Fitting a Nanobody to a Plasmid Stabilization Protein

A surface that mixes exposed hydrocarbon with polar groups poses two problems at once: a binder must cover the greasy side chains while leaving no buried polar atom without a partner. This site on a plasmid stabilization protein from Sphingobacteriaceae presented such a mixture, spread across helices and strands. All structures and outcomes described here were computed, and none rests on a binding measurement.

Target sequence: MEFEIIWTKKALTTFNDRIEYLQIHFNEKEIFHFTQRVSKTLNTIKYNPLIFRKSQILNNVYNGLIIKQVSVIYRVKDDSNLIELLAFIDNRQKPNKRLS

Starting nanobody: QVQLQESGGGLVQAGDSLRLSCAASGRISIAGAMGWFRQAPGKEREFVAGISLLDGSTHYADFVKGRFTISRDNVKNTVYLQMNSLKPEDTAVYYCAAGETDSGFTREEYLDYWGQGTQVTVSS

The two are predicted to dock like this:
Amino acid sequence: MEFEIIWTKKALTTFNDRIEYLQIHFNEKEIFHFTQRVSKTLNTIKYNPLIFRKSQILNNVYNGLIIKQVSVIYRVKDDSNLIELLAFIDNRQKPNKRLS
Amino acid sequence: QVQLQESGGGLVQAGDSLRLSCAASGRISIAGAMGWFRQAPGKEREFVAGISLLDGSTHYADFVKGRFTISRDNVKNTVYLQMNSLKPEDTAVYYCAAGETDSGFTREEYLDYWGQGTQVTVSS
Repeated sequence: MEFEIIWTKKALTTFNDRIEYLQIHFNEKEIFHFTQRVSKTLNTIKYNPLIFRKSQILNNVYNGLIIKQVSVIYRVKDDSNLIELLAFIDNRQKPNKRLS
Repeated sequence: QVQLQESGGGLVQAGDSLRLSCAASGRISIAGAMGWFRQAPGKEREFVAGISLLDGSTHYADFVKGRFTISRDNVKNTVYLQMNSLKPEDTAVYYCAAGETDSGFTREEYLDYWGQGTQVTVSS
């Protein structure tokens, strides 16, 4: 069954922050690699939304690994076949910075 | 701010082809989408075709039935709508639209930027 992916404003902002980071510190090849990994992970989530680690704190929220340094946090809404992307997070940042 | 400029509209005969172009000035997020909507006189604006900037996937309205093809020029920040086998019922103003994400881009409320529109008229 295929779910529809919806981006929240926070997800877009944190995604764009990561792209900007890559633009400043790396090159177009690294940006391309990252976006390809994002596309692959989102496609996996679309067809198998429960495959990644479930949050122990938030109901129906999952942590999808993009690359070792970056995950996408998403919520599965079974009733409407929707997946909400909540944020892209840096796996090495302090917890309070990731939540703000 | 993103500005969208359509071109390529005009008057043609039924069965003819047209190619619409939409050039974007400014930066749309690579998580975004671009697409085409149309509005015939007295009707609601409706989705025609769209393309995700993230993964390149395309979507078409049912009435297209393989007659139209959306494509993107990665270098020129431009999307195209190739319209073949045009019918009089395709007569409408065609609008280019874009969104900062590819969420729900077949629905106009998810699109953040709109062009001025280009008239397509198909005579029988």

Residues are numbered sequentially along each chain, without an antibody scheme, and belong to the nanobody unless marked as the target's. At the start, CDR1 lay mainly against the target's helices, while CDR3 followed the strand bearing target Glu4, Ile6 and Trp7. Each variant was compared with the parent sequence, meaning the best design up to that point.

Tryptophan in place of both Leu54 and Ser103 was far inferior by the score. Leu54 in CDR2 had grazed a largely nonpolar patch including target Phe15, Val38 and Leu42, while Ser103 in CDR3 had touched target Ile6 and hydrogen-bonded to the backbone of target Trp7. No reliable binding arrangement emerged, perhaps because one or both large rings could not fit.

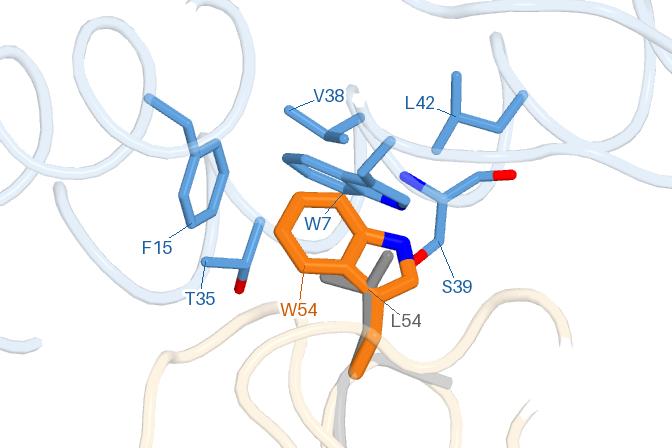
Tryptophan in place of Leu54, overlaid on the parent's pose near target Phe15, Val38 and Leu42, with the old side chain gray, the new one orange and target residues blue. The close-ups each come from a single predicted structure, whose polar contacts are dashed; the text follows the consensus of the predictions, so the two can differ.

Valine in place of Ala31, with glutamine in place of Leu54, was also far inferior. The methyl group of Ala31 in CDR1 had rested against target Trp7 and Phe15, and the variant could not be placed with confidence. Either bulk at 31 or polarity at 54 might have been responsible.

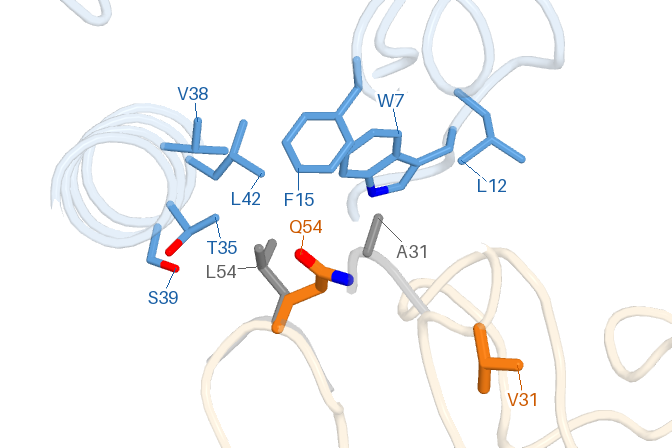
Valine in place of Ala31 and glutamine in place of Leu54, overlaid on the parent's pose near target Trp7, Phe15 and Val38.

Serine in place of Thr101 was superior by the score and entered the parent sequence. This CDR3 mutation removed a methyl group and kept the hydroxyl. Both residues lay against target Trp7 and Leu12, so the contacts did not explain the gain.

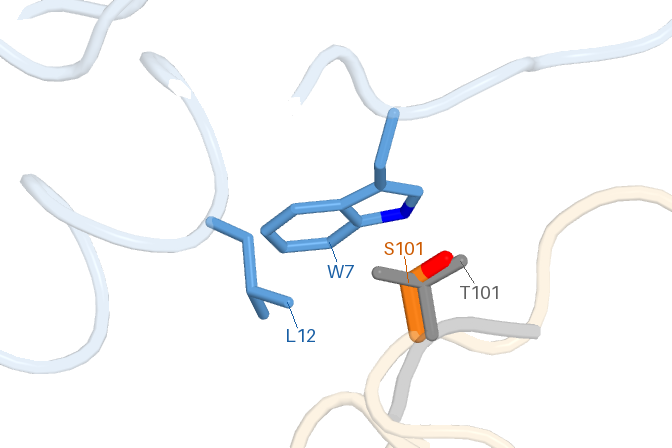
Serine in place of Thr101, beside target Trp7 and Leu12.

Tyrosine in place of Ile30, with serine in place of Arg107, scored about level with the parent sequence and was not kept. In CDR1, tyrosine preserved isoleucine's contacts with target Phe15, Ile19 and Thr35, reached target Ile31 and hydrogen-bonded to target Glu28. A backbone hydrogen bond also appeared between Leu54 and target Ser39. In CDR3, however, the salt bridge from Arg107 to target Glu4 vanished, so gains and losses may have cancelled.

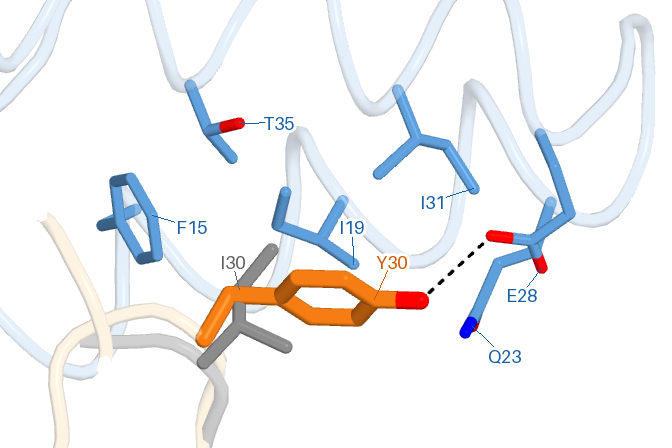
Tyrosine in place of Ile30, among target Phe15, Ile19, Glu28, Ile31 and Thr35.

Tyrosine in place of Ser103 proved far inferior, yielding no dependable model of the complex. A serine close enough to bond with the backbone of target Trp7 probably had little room around it for a ring.

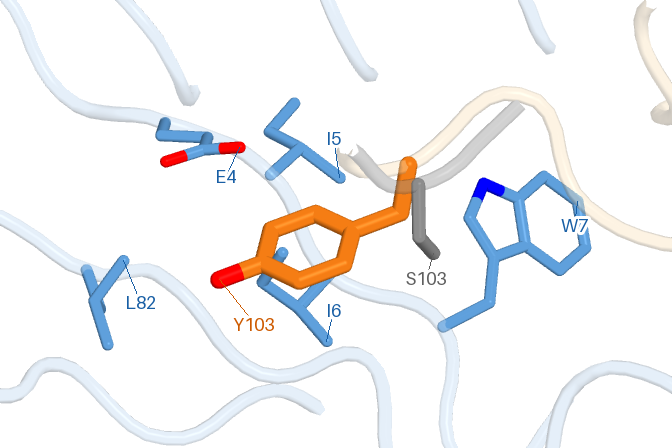
Tyrosine in place of Ser103, overlaid on the parent's pose near target Ile6 and Trp7.

With valine in place of Glu100, the design was inferior by the score. This CDR3 glutamate had only brushed target Leu12, whereas valine settled against it. The added contact may have been outweighed by the constraint that a β-branched residue places on a loop.

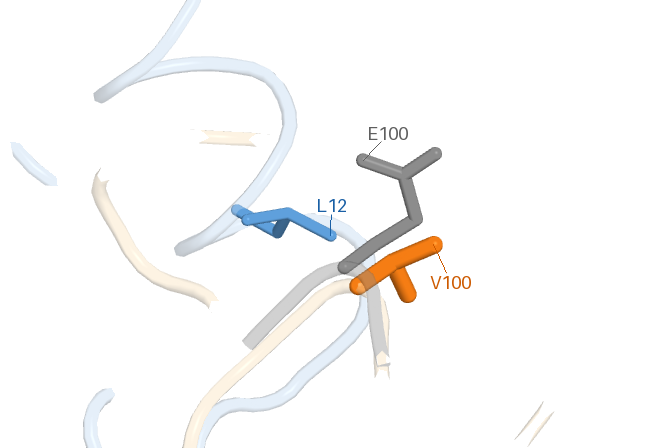
Valine in place of Glu100, beside target Leu12.

Valine in place of Ser103 was far inferior and left the binding arrangement uncertain. Valine is much smaller than tyrosine, but it is branched and lacks a hydroxyl, suggesting that the approach to target Ile6 and Trp7 depended on serine's compactness, its polarity or both.

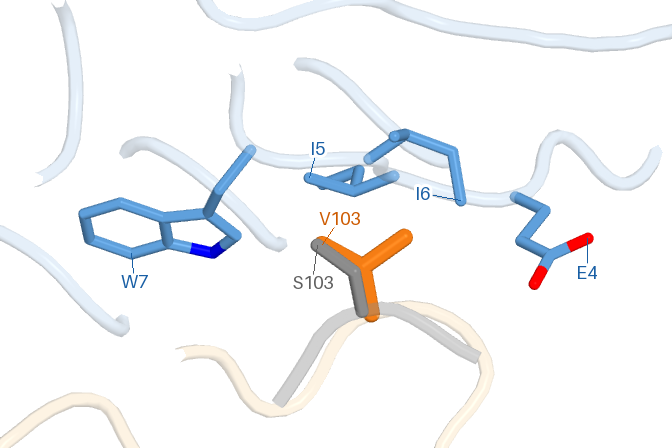
Valine in place of Ser103, overlaid on the parent's pose along target Glu4 to Trp7.

Lysine in place of Tyr110 was likewise far inferior, with no convincing complex. The CDR3 ring had covered target Ile6, and a flexible, charged chain was presumably a poor substitute against that hydrocarbon.

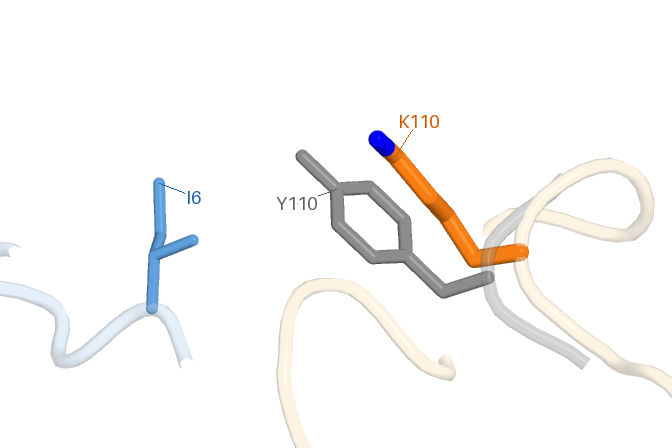
Lysine in place of Tyr110, near target Ile6.

Glutamine in place of Glu100 gave a superior score and joined Ser101 in the parent sequence. Like glutamate, it scarcely reached target Leu12, so no new contact accounted for the result. Taken with the valine variant, this suggested a benefit from removing the charge while keeping a long, polar side chain.

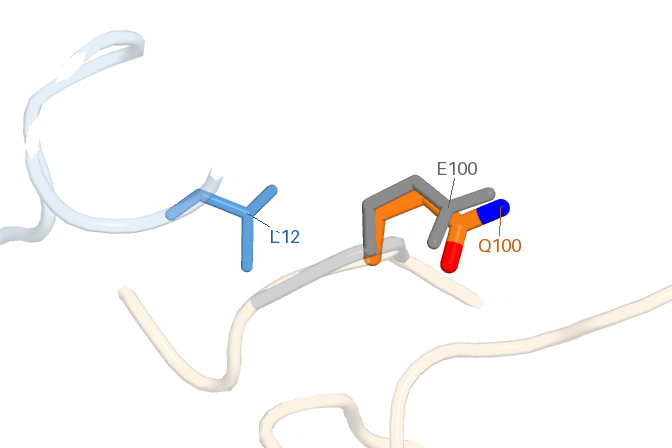
Glutamine in place of Glu100, beside target Leu12.

Phenylalanine in place of Ser29, with proline in place of Ala31, was far inferior. Ser29 had hydrogen-bonded to target Asn16, and Ala31 had fitted against target Trp7 and Phe15. No trustworthy pose remained. Phenylalanine lacks a hydroxyl and proline restricts the backbone, so either could have disturbed CDR1.

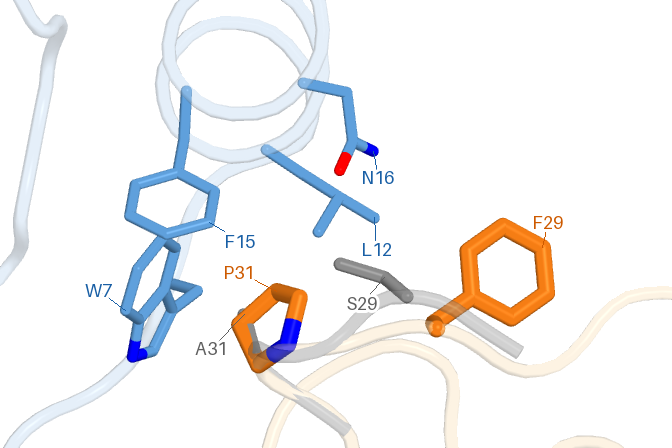
Phenylalanine in place of Ser29 and proline in place of Ala31, near target Trp7, Phe15 and Asn16.

Phenylalanine in place of Leu54 was inferior by the score. Where leucine had made only glancing contact, the ring pressed against target Phe15, Val38, Ser39 and Leu42. The fuller packing did not explain the decline, although accommodating a rigid ring may have strained the fit elsewhere.

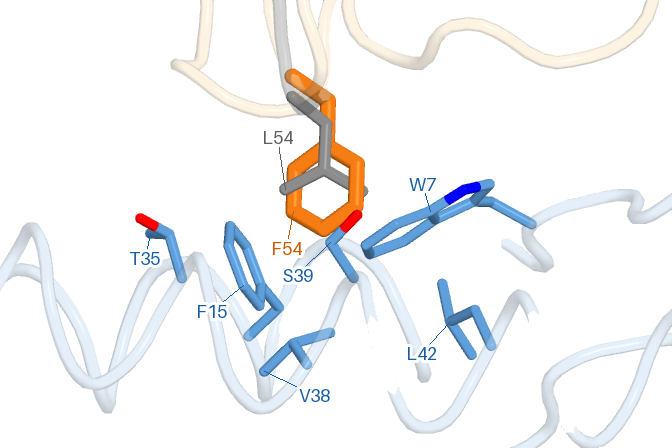
Phenylalanine in place of Leu54, among target Phe15, Val38, Ser39 and Leu42.

Glycine in place of Ala31 was far inferior, and the nanobody's placement became unreliable. The mutation removed the methyl group that met target Trp7 and Phe15, probably leaving a gap and loosening the loop.

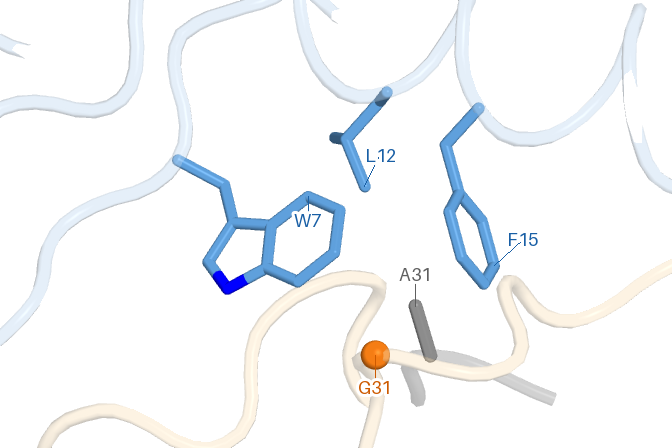
Glycine in place of Ala31, near target Trp7, Leu12 and Phe15.

Glutamine in place of Ser29, with lysine in place of Arg107, produced a far inferior score. Glutamine kept the hydrogen bond to target Asn16 and added packing there, but lysine did not maintain the salt bridge to target Glu4. Since that bridge had been lost earlier without a net penalty, the decline could not simply be assigned to it.

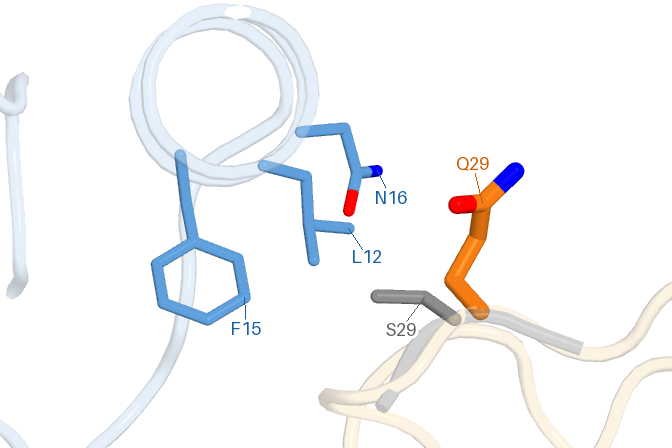
Glutamine in place of Ser29, near target Leu12, Phe15 and Asn16.

Threonine in place of Ser101, with arginine in place of Gly104, was superior, and both mutations passed into the parent sequence. The restored threonine still met target Trp7 and Leu12. Glycine in CDR3 had hardly reached target Glu4 and Ile6, whereas arginine lay along both and formed a salt bridge with the glutamate. Meanwhile, Tyr110 lost its contact with target Ile6. Arginine's hydrocarbon stem and charged tip plausibly suited these neighboring groups, though its contribution was not isolated.

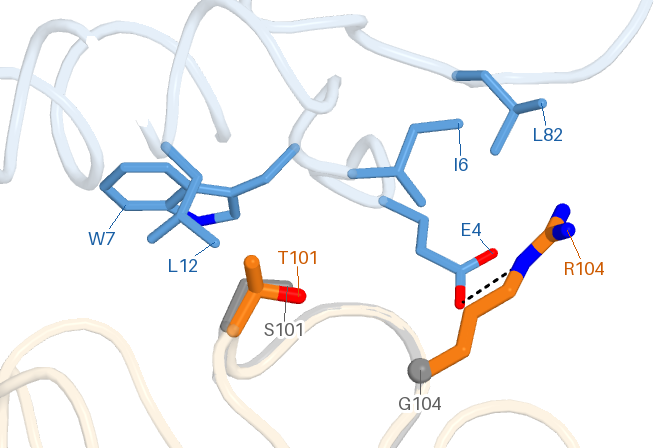
Threonine in place of Ser101 and arginine in place of Gly104, with target Glu4, Ile6, Trp7 and Leu12.

Arginine in place of Ser29, with asparagine in place of Asp102, was far inferior by the score. Arginine touched target Asn16 without serine's hydrogen bond, while asparagine in CDR3 preserved the bond to target Trp7. In CDR2, Asp55 gained a hydrogen bond to target Ser39, and Leu54 lost its packing against target Val38. The effects of the two mutations could not be separated.

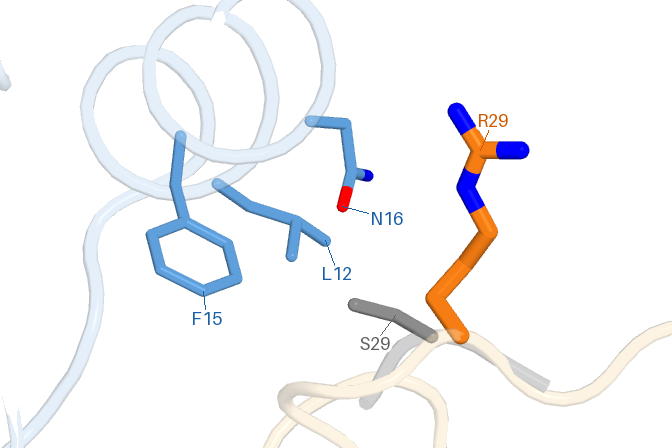
Arginine in place of Ser29, near target Leu12, Phe15 and Asn16.

Threonine in place of Leu54 was far inferior and gave no reliable pose. In this parent sequence leucine rested on target Val38, and threonine was probably too short and polar to replace it.

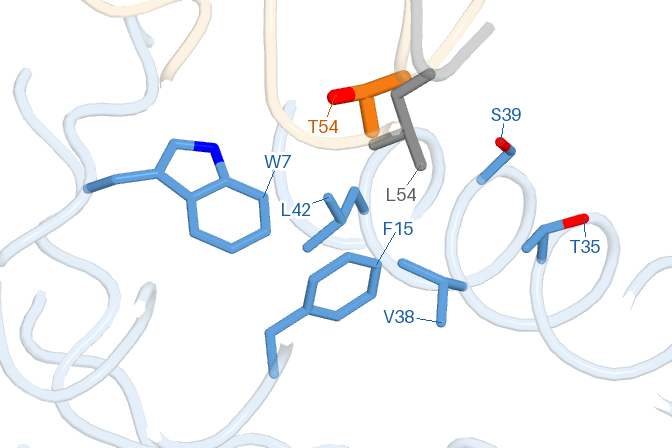
Threonine in place of Leu54, near target Phe15, Val38 and Leu42.

With phenylalanine in place of Thr101, the score was far inferior and the binding geometry unresolved. Serine and threonine had both fitted against target Trp7 and Leu12, suggesting a space suited to small side chains despite its hydrophobic walls.

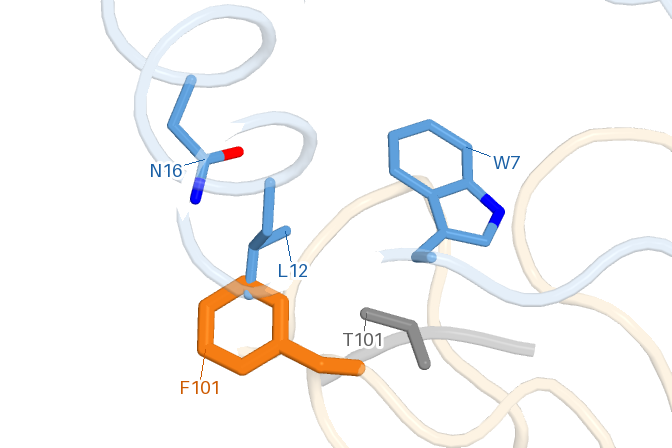
Phenylalanine in place of Thr101, overlaid on the parent's pose near target Trp7, Leu12 and Asn16.

Tyrosine in place of Ser103, now in the updated parent sequence, was again far inferior. The ring lay across target Glu4, Ile5 and Ile6, but the bond to the backbone of target Trp7 disappeared. Asp102 also lost its hydrogen bond to that tryptophan, and Arg104 its packing against target Glu4 and Ile6, although Leu54 gained contact with target Thr35. The ring apparently made room at its neighbors' expense.

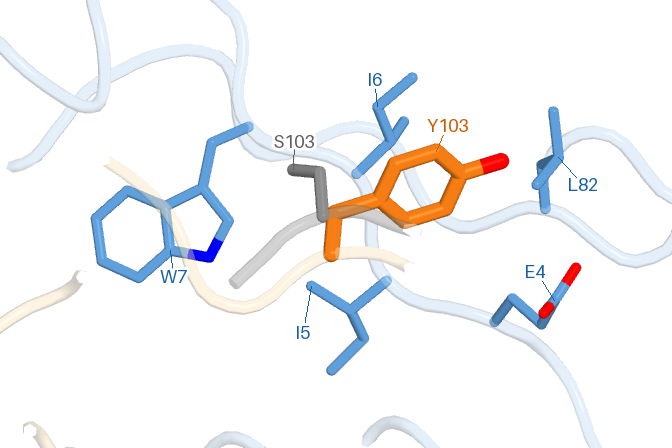
Tyrosine in place of Ser103, along target Glu4 to Trp7.

The best design overall carried glutamine in place of Glu100 and arginine in place of Gly104, with position 101 back at threonine. It was far superior to the start by the score, and its confidently predicted interface also included a hydrogen bond from Arg27 in CDR1 to target Gln23.

Final nanobody: QVQLQESGGGLVQAGDSLRLSCAASGRISIAGAMGWFRQAPGKEREFVAGISLLDGSTHYADFVKGRFTISRDNVKNTVYLQMNSLKPEDTAVYYCAAGQTDSRFTREEYLDYWGQGTQVTVSS

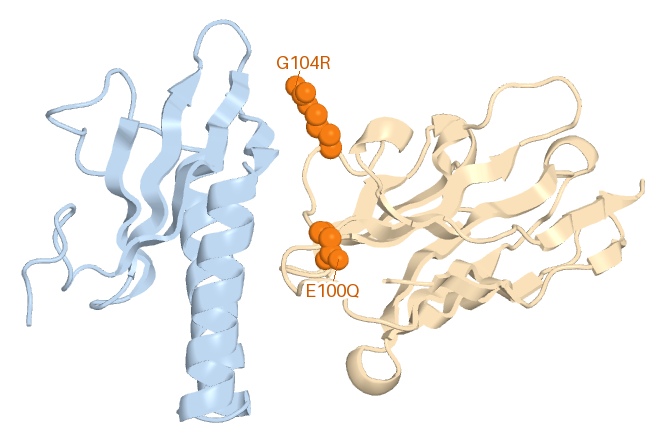
The whole final complex, with the target pale blue, the nanobody pale orange and side chains that differ from the start as orange spheres.

Along the target's strand, the predictions favored a closely fitted CDR3: serine or threonine at 101 against target Trp7 and Leu12, Asp102 and Ser103 hydrogen-bonded to that tryptophan, and, alongside Thr101, arginine at 104 spanning target Glu4 and Ile6. Neutral, polar glutamine was preferred at the peripheral position 100. Toward the helices, they favored retaining Ser29 as a partner for target Asn16, a hydrophobic side chain at 30 against target Phe15 and Ile19, alanine at 31, and leucine at 54 against target Val38. They disfavored aromatic rings at 54, 101 and 103, valine at 100 or 103, threonine at 54, glycine at 31, and lysine at 110 while tyrosine there covered target Ile6. Preserving the close fit of small residues around target Trp7 generally served predicted binding better than adding nonpolar contact.